# A nanobody against the helical face of an SCP2 domain

A methionine sits at the heart of this site, on a helix where a glycine and a valine form an open, nonpolar surface beside an aspartate. The target is a bacterial SCP2 domain-containing protein, and the binder is a nanobody of 117 residues.

Target sequence: MAKINFAKGAKKAGLAVMMADMIKANLKQKPEREKDLNALNGNIYLHAEDAEVDMTMVFKNGSLTVYRGKVGDPMISIAADSVTLLDLANISIKFGLPFYFDARGLAILWKLLTRQLKLKGLITHPIALTRFTKLMSVR

Starting nanobody: QLQLVESGGGLVQAGGSLRLSCTASGSTDSMGWFRQGPGKEREFVAYIRWDDGGAYYADSVKGRFTISRDNAKNTLYLQMNSLKSEDTAVYYCAALDYSDDLGPIVWGKGTRVTVSS

Structure prediction before any mutation:
Amino acid sequence: MAKINFAKGAKKAGLAVMMADMIKANLKQKPEREKDLNALNGNIYLHAEDAEVDMTMVFKNGSLTVYRGKVGDPMISIAADSVTLLDLANISIKFGLPFYFDARGLAILWKLLTRQLKLKGLITHPIALTRFTKLMSVR
Amino acid sequence: QLQLVESGGGLVQAGGSLRLSCTASGSTDSMGWFRQGPGKEREFVAYIRWDDGGAYYADSVKGRFTISRDNAKNTLYLQMNSLKSEDTAVYYCAALDYSDDLGPIVWGKGTRVTVSS
Repeated sequence: MAKINFAKGAKKAGLAVMMADMIKANLKQKPEREKDLNALNGNIYLHAEDAEVDMTMVFKNGSLTVYRGKVGDPMISIAADSVTLLDLANISIKFGLPFYFDARGLAILWKLLTRQLKLKGLITHPIALTRFTKLMSVR
Repeated sequence: QLQLVESGGGLVQAGGSLRLSCTASGSTDSMGWFRQGPGKEREFVAYIRWDDGGAYYADSVKGRFTISRDNAKNTLYLQMNSLKSEDTAVYYCAALDYSDDLGPIVWGKGTRVTVSS
């Protein structure tokens, strides 16, 4: 039943707990997103620059385990301030795909262009990034 | 729909204490505090989970700040002790609210805290 788990010590990174709770709530409200959780395999590293918090979201076998710190070799790395990381939840999903061309999506794209949001893995793992975006999005 | 109203901000000397309150207009999910210092982006301060009441903090405030909530009063608290000048900011209450398509986070209007040296 627990599709979202915390490794030892991970709950000491409070932002990590908040972000995991957002994904949990999204899965409850939008059960179709469970297929995206089930399809993800690999590590996604997140760094909140303002809070100096590192976390790794490890996706395997239809579950997510959250670790504090950098774990393994992440396929995707995202660094931004904590509000920008939470704002990823505002990216719209249209026809089952992320849509960036509304006010909220354009703000995220602007932060990417100005390097306020730093992203690795867009070219090498675009499908994984798309699925992670869908898990984060409340839209 | 859901509205959050902060109170308790003000001017306090370094080393002092202040207690912020945030009253929600209805039942809420997990809640937290963020702050925005002069010339800075809004940053995470503290978070309290709905289901187990677990409290989680940014490293910069750990040991000095205590988040708590009174579910019967729909009120979130932030006890701030040993205040430093870098704690000067507008403090925002936040709640997770998944009934609103505008986003997962509902923000209050903010309450200003100024820590004088």

All the structures and effects on binding described here come from computational prediction, with none measured at the bench. Numbering runs sequentially along each chain and follows no antibody scheme. Each step makes one or two replacements in the parent sequence, meaning the best design so far.

## The tyrosines and the loops around them

Problem: Binder Tyr56 lies across Lys11, Gly14 and Val17 of the target. Does Tyr56Ala improve the modelled fit at the interface?

Solution: No, predicted binding worsens, and the parent sequence stays. The variant has no reliable placement on the target. Glycine lacks a side chain, so a broad ring probably fills space above Gly14 that alanine leaves empty.

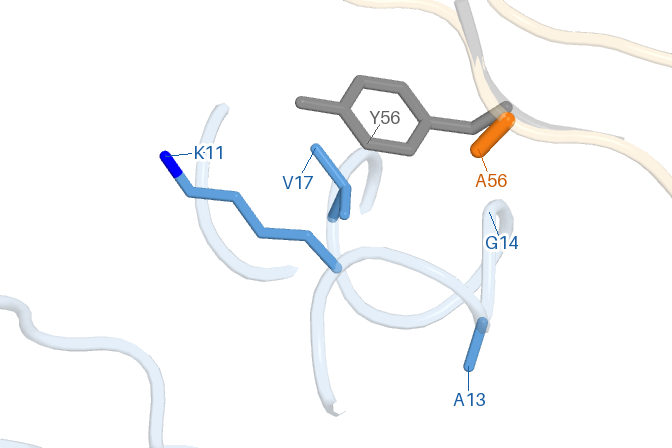
Tyr56Ala, with the old side chain in gray, the new one in orange, and target Lys11, Ala13, Gly14 and Val17 in blue. Throughout, dashed lines are the polar contacts of just the one model drawn; the text goes by what most predictions agree on, which may be fewer bonds.

Problem: Binder Asp29 has no steady partner, while Ile105 rests against target Leu86. If Asp29Tyr and Ile105Thr go in together, is the predicted complex more or less stable?

Solution: Much less stable in the model, so both are dropped. The binding position becomes uncertain. Losing a charge, adding a ring or putting a hydroxyl beside leucine could each matter, and this step cannot separate them.

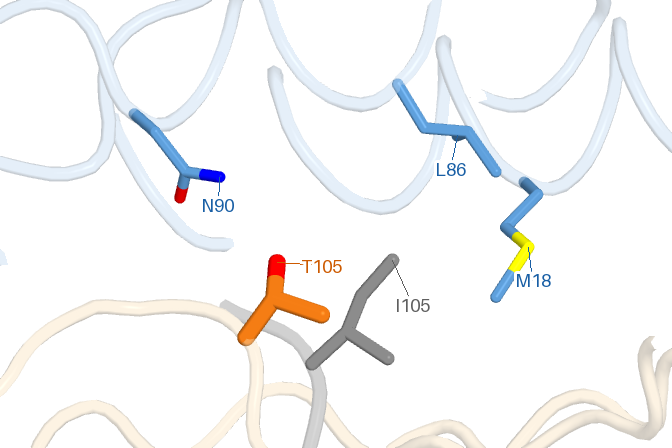
Ile105Thr beside target Met18, Leu86 and Asn90.

Problem: Binder Tyr47 covers target Val17, Met18 and Asp21, and hydrogen-bonds to the aspartate. Can you tell whether Tyr47Leu damages the modelled interface?

Solution: Yes, predicted binding suffers badly, and tyrosine stays. No dependable complex emerges. Leucine remains hydrophobic, but presumably cannot stand in for a flat ring that also carries a hydrogen-bond donor.

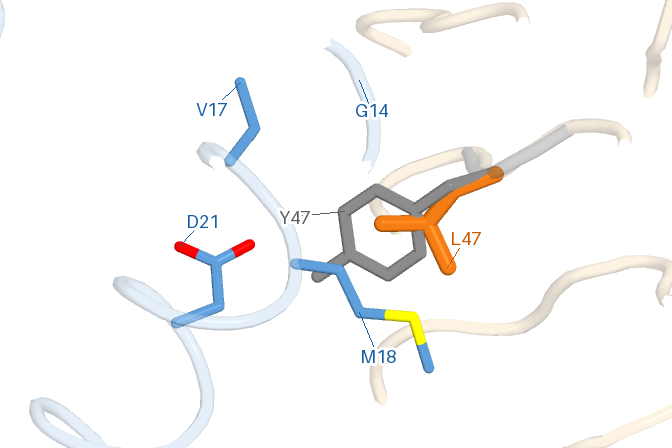
Tyr47Leu, overlaid on the parent's pose, with target Gly14, Val17, Met18 and Asp21.

Problem: Binder Ser30 just grazes target Asp21, and Tyr56 covers target Lys11, Gly14 and Val17. Can we order Ser30Glu with Tyr56Lys and expect to keep binding?

Solution: No, computed binding drops sharply, and neither is kept. The model settles on no clear arrangement. Each new charge would approach a like charge on the target, glutamate near Asp21 and lysine near Lys11, so either may be repelled.

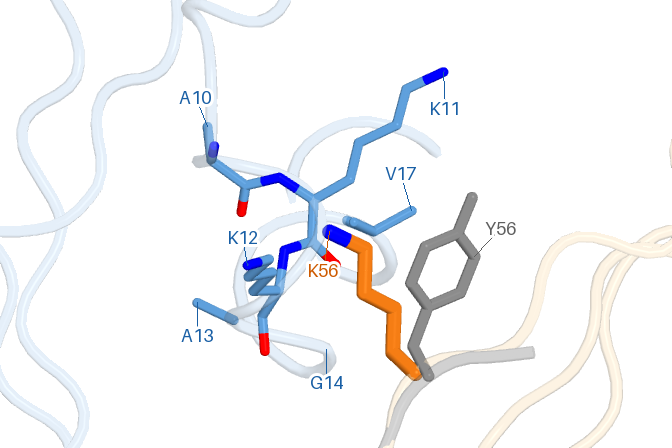
Tyr56Lys, overlaid on the parent's pose, near target Lys11, Lys12, Gly14 and Val17.

Problem: In the binder's third variable loop, CDR3, Tyr98 meets target Met22, Ala25, Gln29 and Val138, while Ile105 meets target Leu86. Can Tyr98Phe with Ile105Thr out-bind the parent sequence in the prediction?

Solution: No, it is predicted to fall short and is set aside. Its contacts are too uncertain to read. One replacement removes a hydroxyl and the other trims nonpolar surface, and either could be responsible.

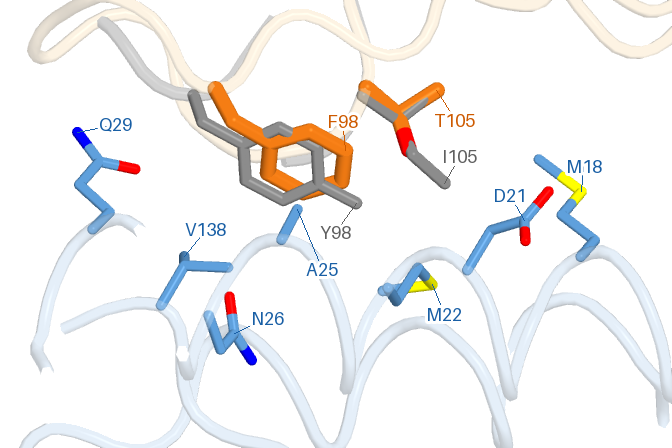
Tyr98Phe and Ile105Thr, with target residues including Met22, Ala25, Asn26, Gln29 and Val138.

## Along the helix that carries target Met18

Problem: Binder Ser30, in the first variable loop, makes only glancing contact with target Asp21. How does Ser30Ile compare with the parent sequence in predicted affinity?

Solution: It outperforms the parent in the model and is carried forward. Ile30 sits against target Met18 and Asp21, probably filling space that serine leaves open. Binder Asp29 also gains a salt bridge to target Lys28, Leu96 reaches target Val138, and Tyr98 hydrogen-bonds to the backbone of target Asn26. In exchange, Tyr98 leaves target Met22, and binder Asp59 loses its salt bridge to target Arg68.

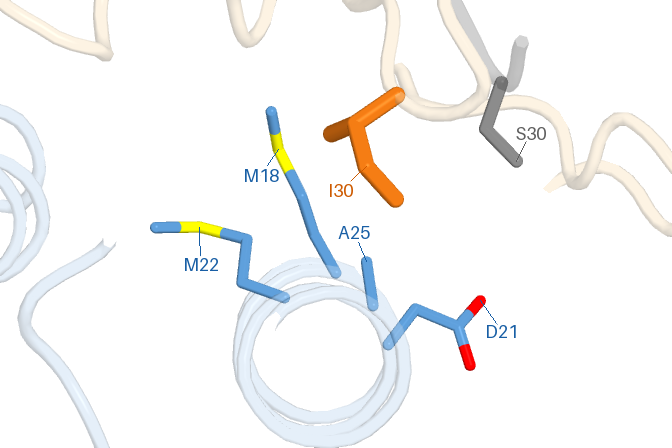
Ser30Ile among target Met18, Asp21, Met22 and Ala25.

Problem: In this new parent sequence, Tyr56 still spans target Lys11, Gly14 and Val17. Does Tyr56Asn improve the computed complementarity?

Solution: No, predicted binding worsens greatly, and tyrosine remains. Asn56 reaches Gly14 and Val17 but loses Lys11, and binder Ile30 slips off target Met18. A short polar amide seems a poor cover for this stretch of helix.

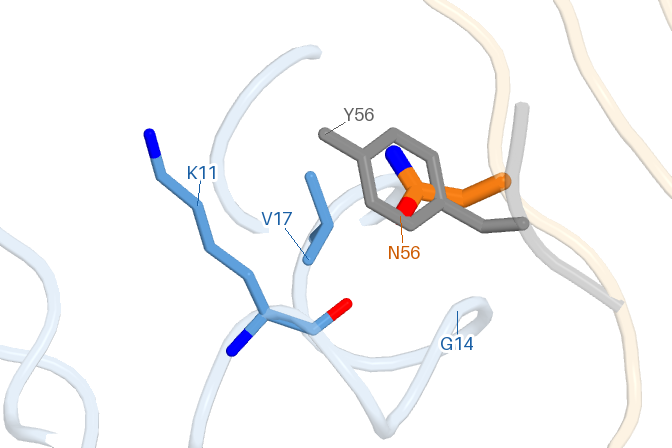
Tyr56Asn facing target Lys11, Gly14 and Val17.

Problem: Binder Tyr47 still lies over target Val17 and Met18 and bonds to target Asp21. With Tyr47Ser, is the modelled complex more or less stable?

Solution: Far less stable by prediction, so the parent stands. The variant cannot be placed with confidence. Serine keeps a hydroxyl, but likely holds it too far from Asp21 and supplies little surface for packing.

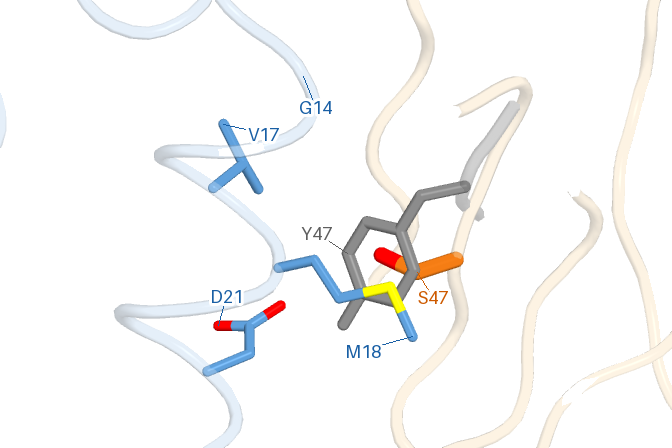
Tyr47Ser opposite target Gly14, Val17, Met18 and Asp21.

Problem: Binder Gly32 brushes target Met18, and Tyr56 lies along target Lys11, Gly14 and Val17. Would you say Gly32Glu with Tyr56Phe damages the predicted interface?

Solution: Yes, binding is expected to suffer severely, and the pair is discarded. No trustworthy arrangement appears. Glutamate may force bulk and charge against the methionine, but we cannot tell that apart from the loss of the tyrosine hydroxyl.

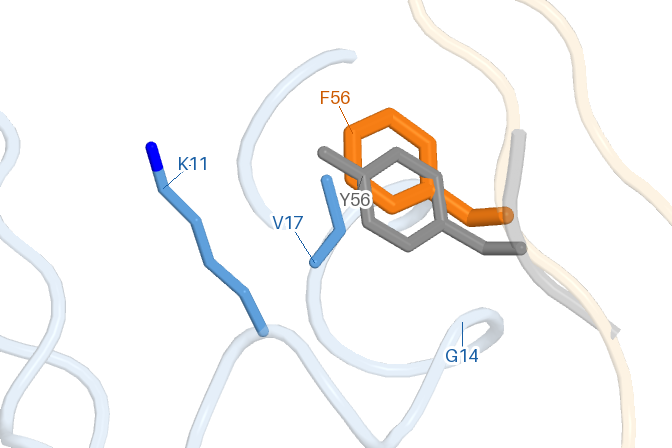
Tyr56Phe with target Lys11, Gly14 and Val17.

Problem: The ring of binder Tyr56 offers nonpolar surface to target Lys11, Gly14 and Val17. Can we order Tyr56Leu without worrying about predicted binding?

Solution: No, it drops steeply in the model, and leucine is rejected. The docking is again uncertain. Hydrophobicity alone appears insufficient, which suggests that the shape, reach or hydroxyl of tyrosine matters.

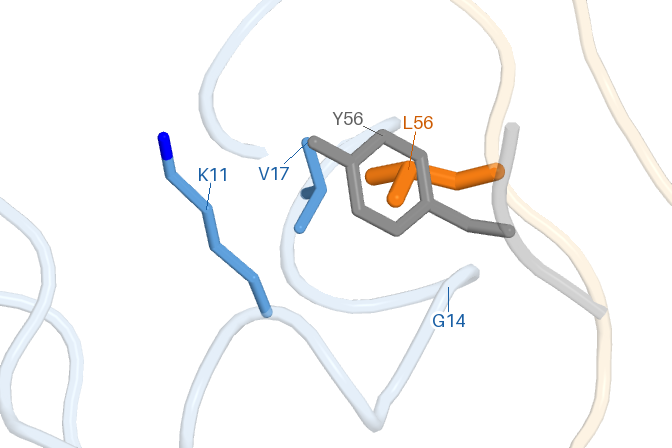
Tyr56Leu beside target Lys11, Gly14 and Val17.

Problem: Tyr56Gly removes the binder side chain that meets target Lys11, Gly14 and Val17. Can this variant out-bind the parent sequence in the model?

Solution: No, its predicted binding falls far short, and the parent is retained. Gly56 only skims target Gly14. Binder Asp59 regains its salt bridge to target Arg68, but Asp29 loses the one to target Lys28. The likeliest cause is the uncovered helix surface.

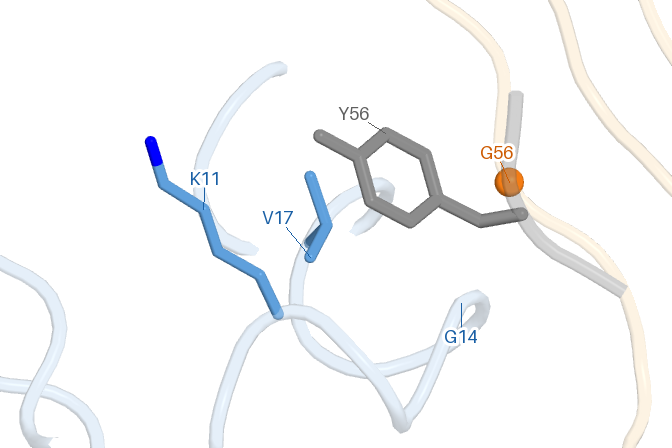
Tyr56Gly across from target Lys11, Gly14 and Val17.

## The variable loops and the target's C-terminal end

Problem: Binder Leu96 touches target Met22 and Val138, and Leu102 makes a backbone hydrogen bond to target Arg104. How does Leu96Ile with Leu102Glu compare with the parent sequence in computed affinity?

Solution: It is predicted to outperform the parent, and both replacements are kept. Each new residue retains the old contacts, and binder Phe44 gains a backbone hydrogen bond to target Ser82. Isoleucine may fit more snugly, or glutamate may suit the nearby arginine, but the contacts do not settle which helps.

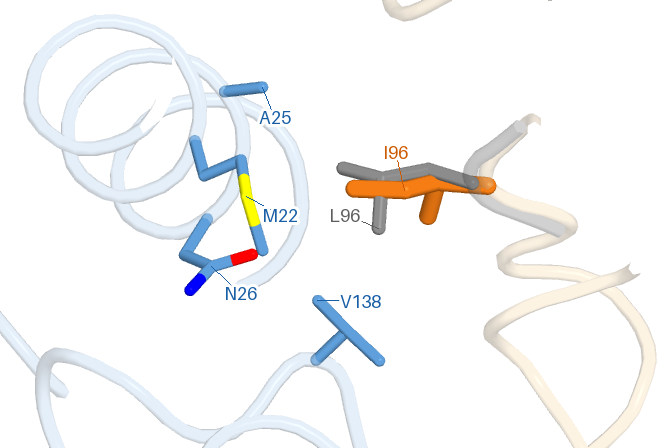
Leu96Ile among target Met22, Ala25, Asn26 and Val138.

Problem: Binder Asp29 now only grazes target Lys28. Binder Tyr98 contacts target Ala25, Asn26, Gln29 and Val138, hydrogen-bonding to both backbone and side chain of Asn26. Do Asp29Arg and Tyr98Phe improve the modelled complementarity?

Solution: No, predicted binding is much worse, and neither goes forward. The complex has no convincing geometry. Arginine could repel Lys28, and phenylalanine lacks the hydroxyl for bonding to Asn26, so both are suspects.

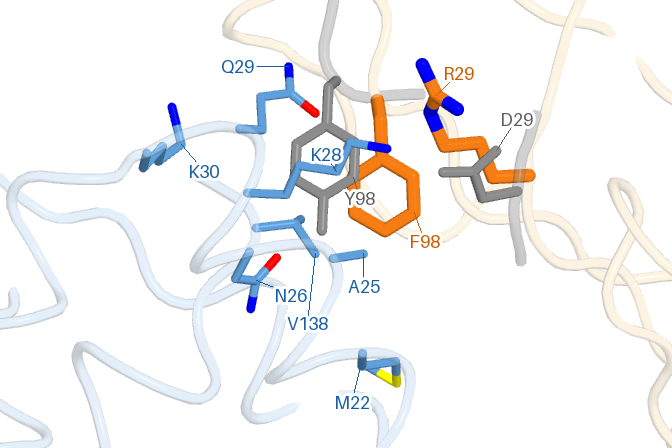
Tyr98Phe and Asp29Arg near target Ala25, Asn26, Lys28, Gln29 and Val138.

Problem: Binder Gly103, in CDR3, lightly touches target Arg104. Can you tell whether Gly103Pro damages the computed interface?

Solution: No, it is predicted to benefit binding, and it joins the parent sequence. Pro103 itself only brushes target Arg104 and Arg139. However, binder Asp97 and Ser99 gain backbone hydrogen bonds to Arg139, and Glu102 trades its backbone bond to Arg104 for a salt bridge. Proline restricts the backbone, so it probably holds the loop in a shape that suits these arginines.

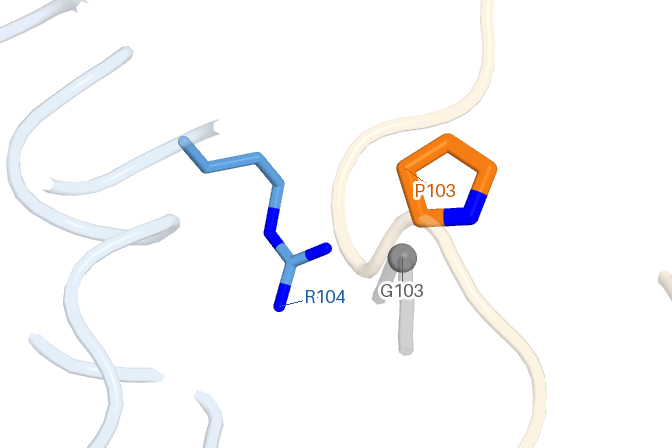
Gly103Pro next to target Arg104.

Problem: Binder Ile30 now nestles among target Met18, Asp21, Met22 and Ala25. Can we order Ile30Phe and expect no loss of binding?

Solution: No, predicted binding falls heavily, so isoleucine stays. Phe30 keeps the other partners but loses Met18, and binder Tyr98 no longer rests against target Asn26. With serine also faring worse than isoleucine, this niche seems to suit a medium-sized, branched hydrophobe.

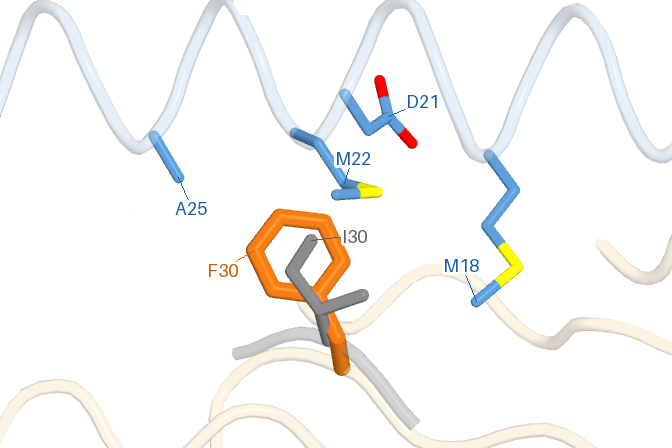
Ile30Phe with target Met18, Asp21, Met22 and Ala25.

Problem: Binder Tyr47 engages target Val17, Met18 and Asp21, while binder Pro104 lies against target Asn90, Arg104, Val138 and Arg139. If Tyr47Arg and Pro104Glu go in, is the predicted complex more or less stable?

Solution: Much less stable in the model, and the pair is left behind. No reliable binding mode is found. Both new charges have opposite charges nearby on the target, yet any attraction apparently fails to repay the loss of one or both rings.

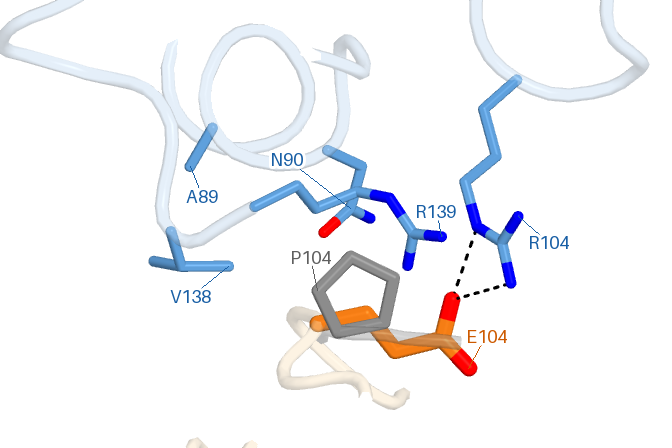
Pro104Glu among target Ala89, Asn90, Arg104, Val138 and Arg139.

Problem: Binder Ile105 now leans on target Leu86, Ala89 and Asn90. Can Ile105Thr alone out-bind the parent sequence in the prediction?

Solution: No, the two roughly tie in predicted binding, and the parent is kept. Thr105 loses Ala89 but adds hydrogen bonds to Asn90, while binder Tyr98 loses some contact with target Asn26. Gains and losses plausibly cancel. This hints that Asp29Tyr and Tyr98Phe drive the losses when paired with Ile105Thr, although those steps use a different parent.

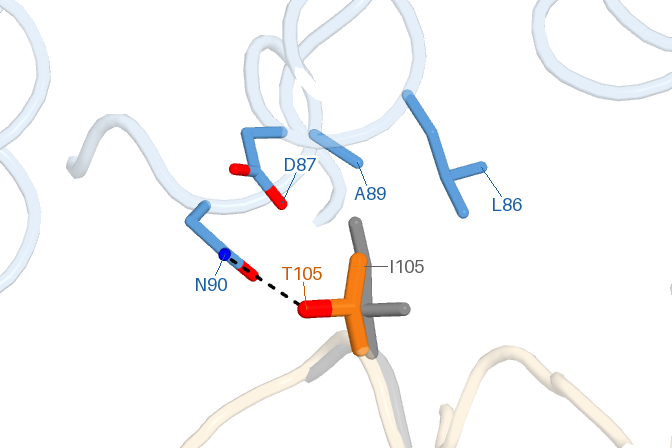
Ile105Thr beside target Leu86, Asp87, Ala89 and Asn90.

## The whole interface

The best design carries Ser30Ile, Leu96Ile, Leu102Glu and Gly103Pro. It is predicted to bind far better than the starting nanobody, and its interface is modelled with confidence.

Final sequence: QLQLVESGGGLVQAGGSLRLSCTASGSTDIMGWFRQGPGKEREFVAYIRWDDGGAYYADSVKGRFTISRDNAKNTLYLQMNSLKSEDTAVYYCAAIDYSDDEPPIVWGKGTRVTVSS

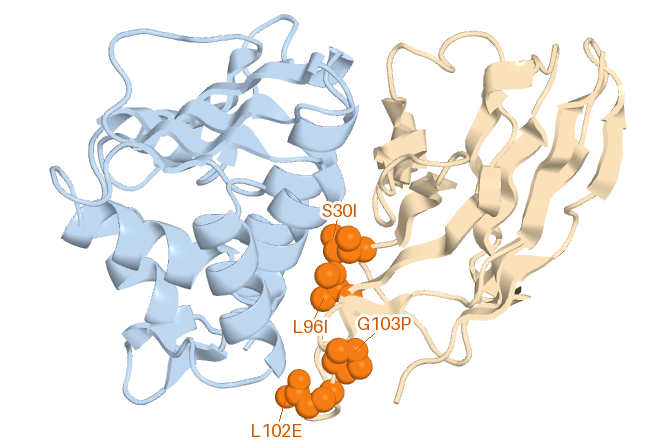
The final complex, with the target in pale blue, the binder in pale orange, and side chains that differ from the start as orange spheres.

What, then, does this target want? The predictions favor tyrosine at binder positions 47 and 56, covering the target helix from Lys11 to Asp21, with Tyr47 bonding to that aspartate. They favor a branched hydrophobe at binder position 30, against target Met18 and Met22. Binder Phe34 and Phe44 also surround Met18, and binder Arg49 pairs with target Asp21, although no step tests these three.

In CDR3, the predictions favor proline at 103, apparently to present the loop to target Arg104 and Arg139, and they favor Ile96 and Glu102 as a pair. Binder Asp29, Gly32, Tyr98 and Pro104 are sensible to keep, with the caution that each is changed only alongside another residue. Position 105 accepts isoleucine or threonine in the final setting.

The models argue against smaller or aliphatic side chains at binder positions 47 and 56, against phenylalanine at 30, and, less directly, against new charges beside like charges or in place of well-packed rings. Overall, they favor close aromatic and hydrophobic cover around target Met18, with hydrogen bonds and complementary charges along its borders.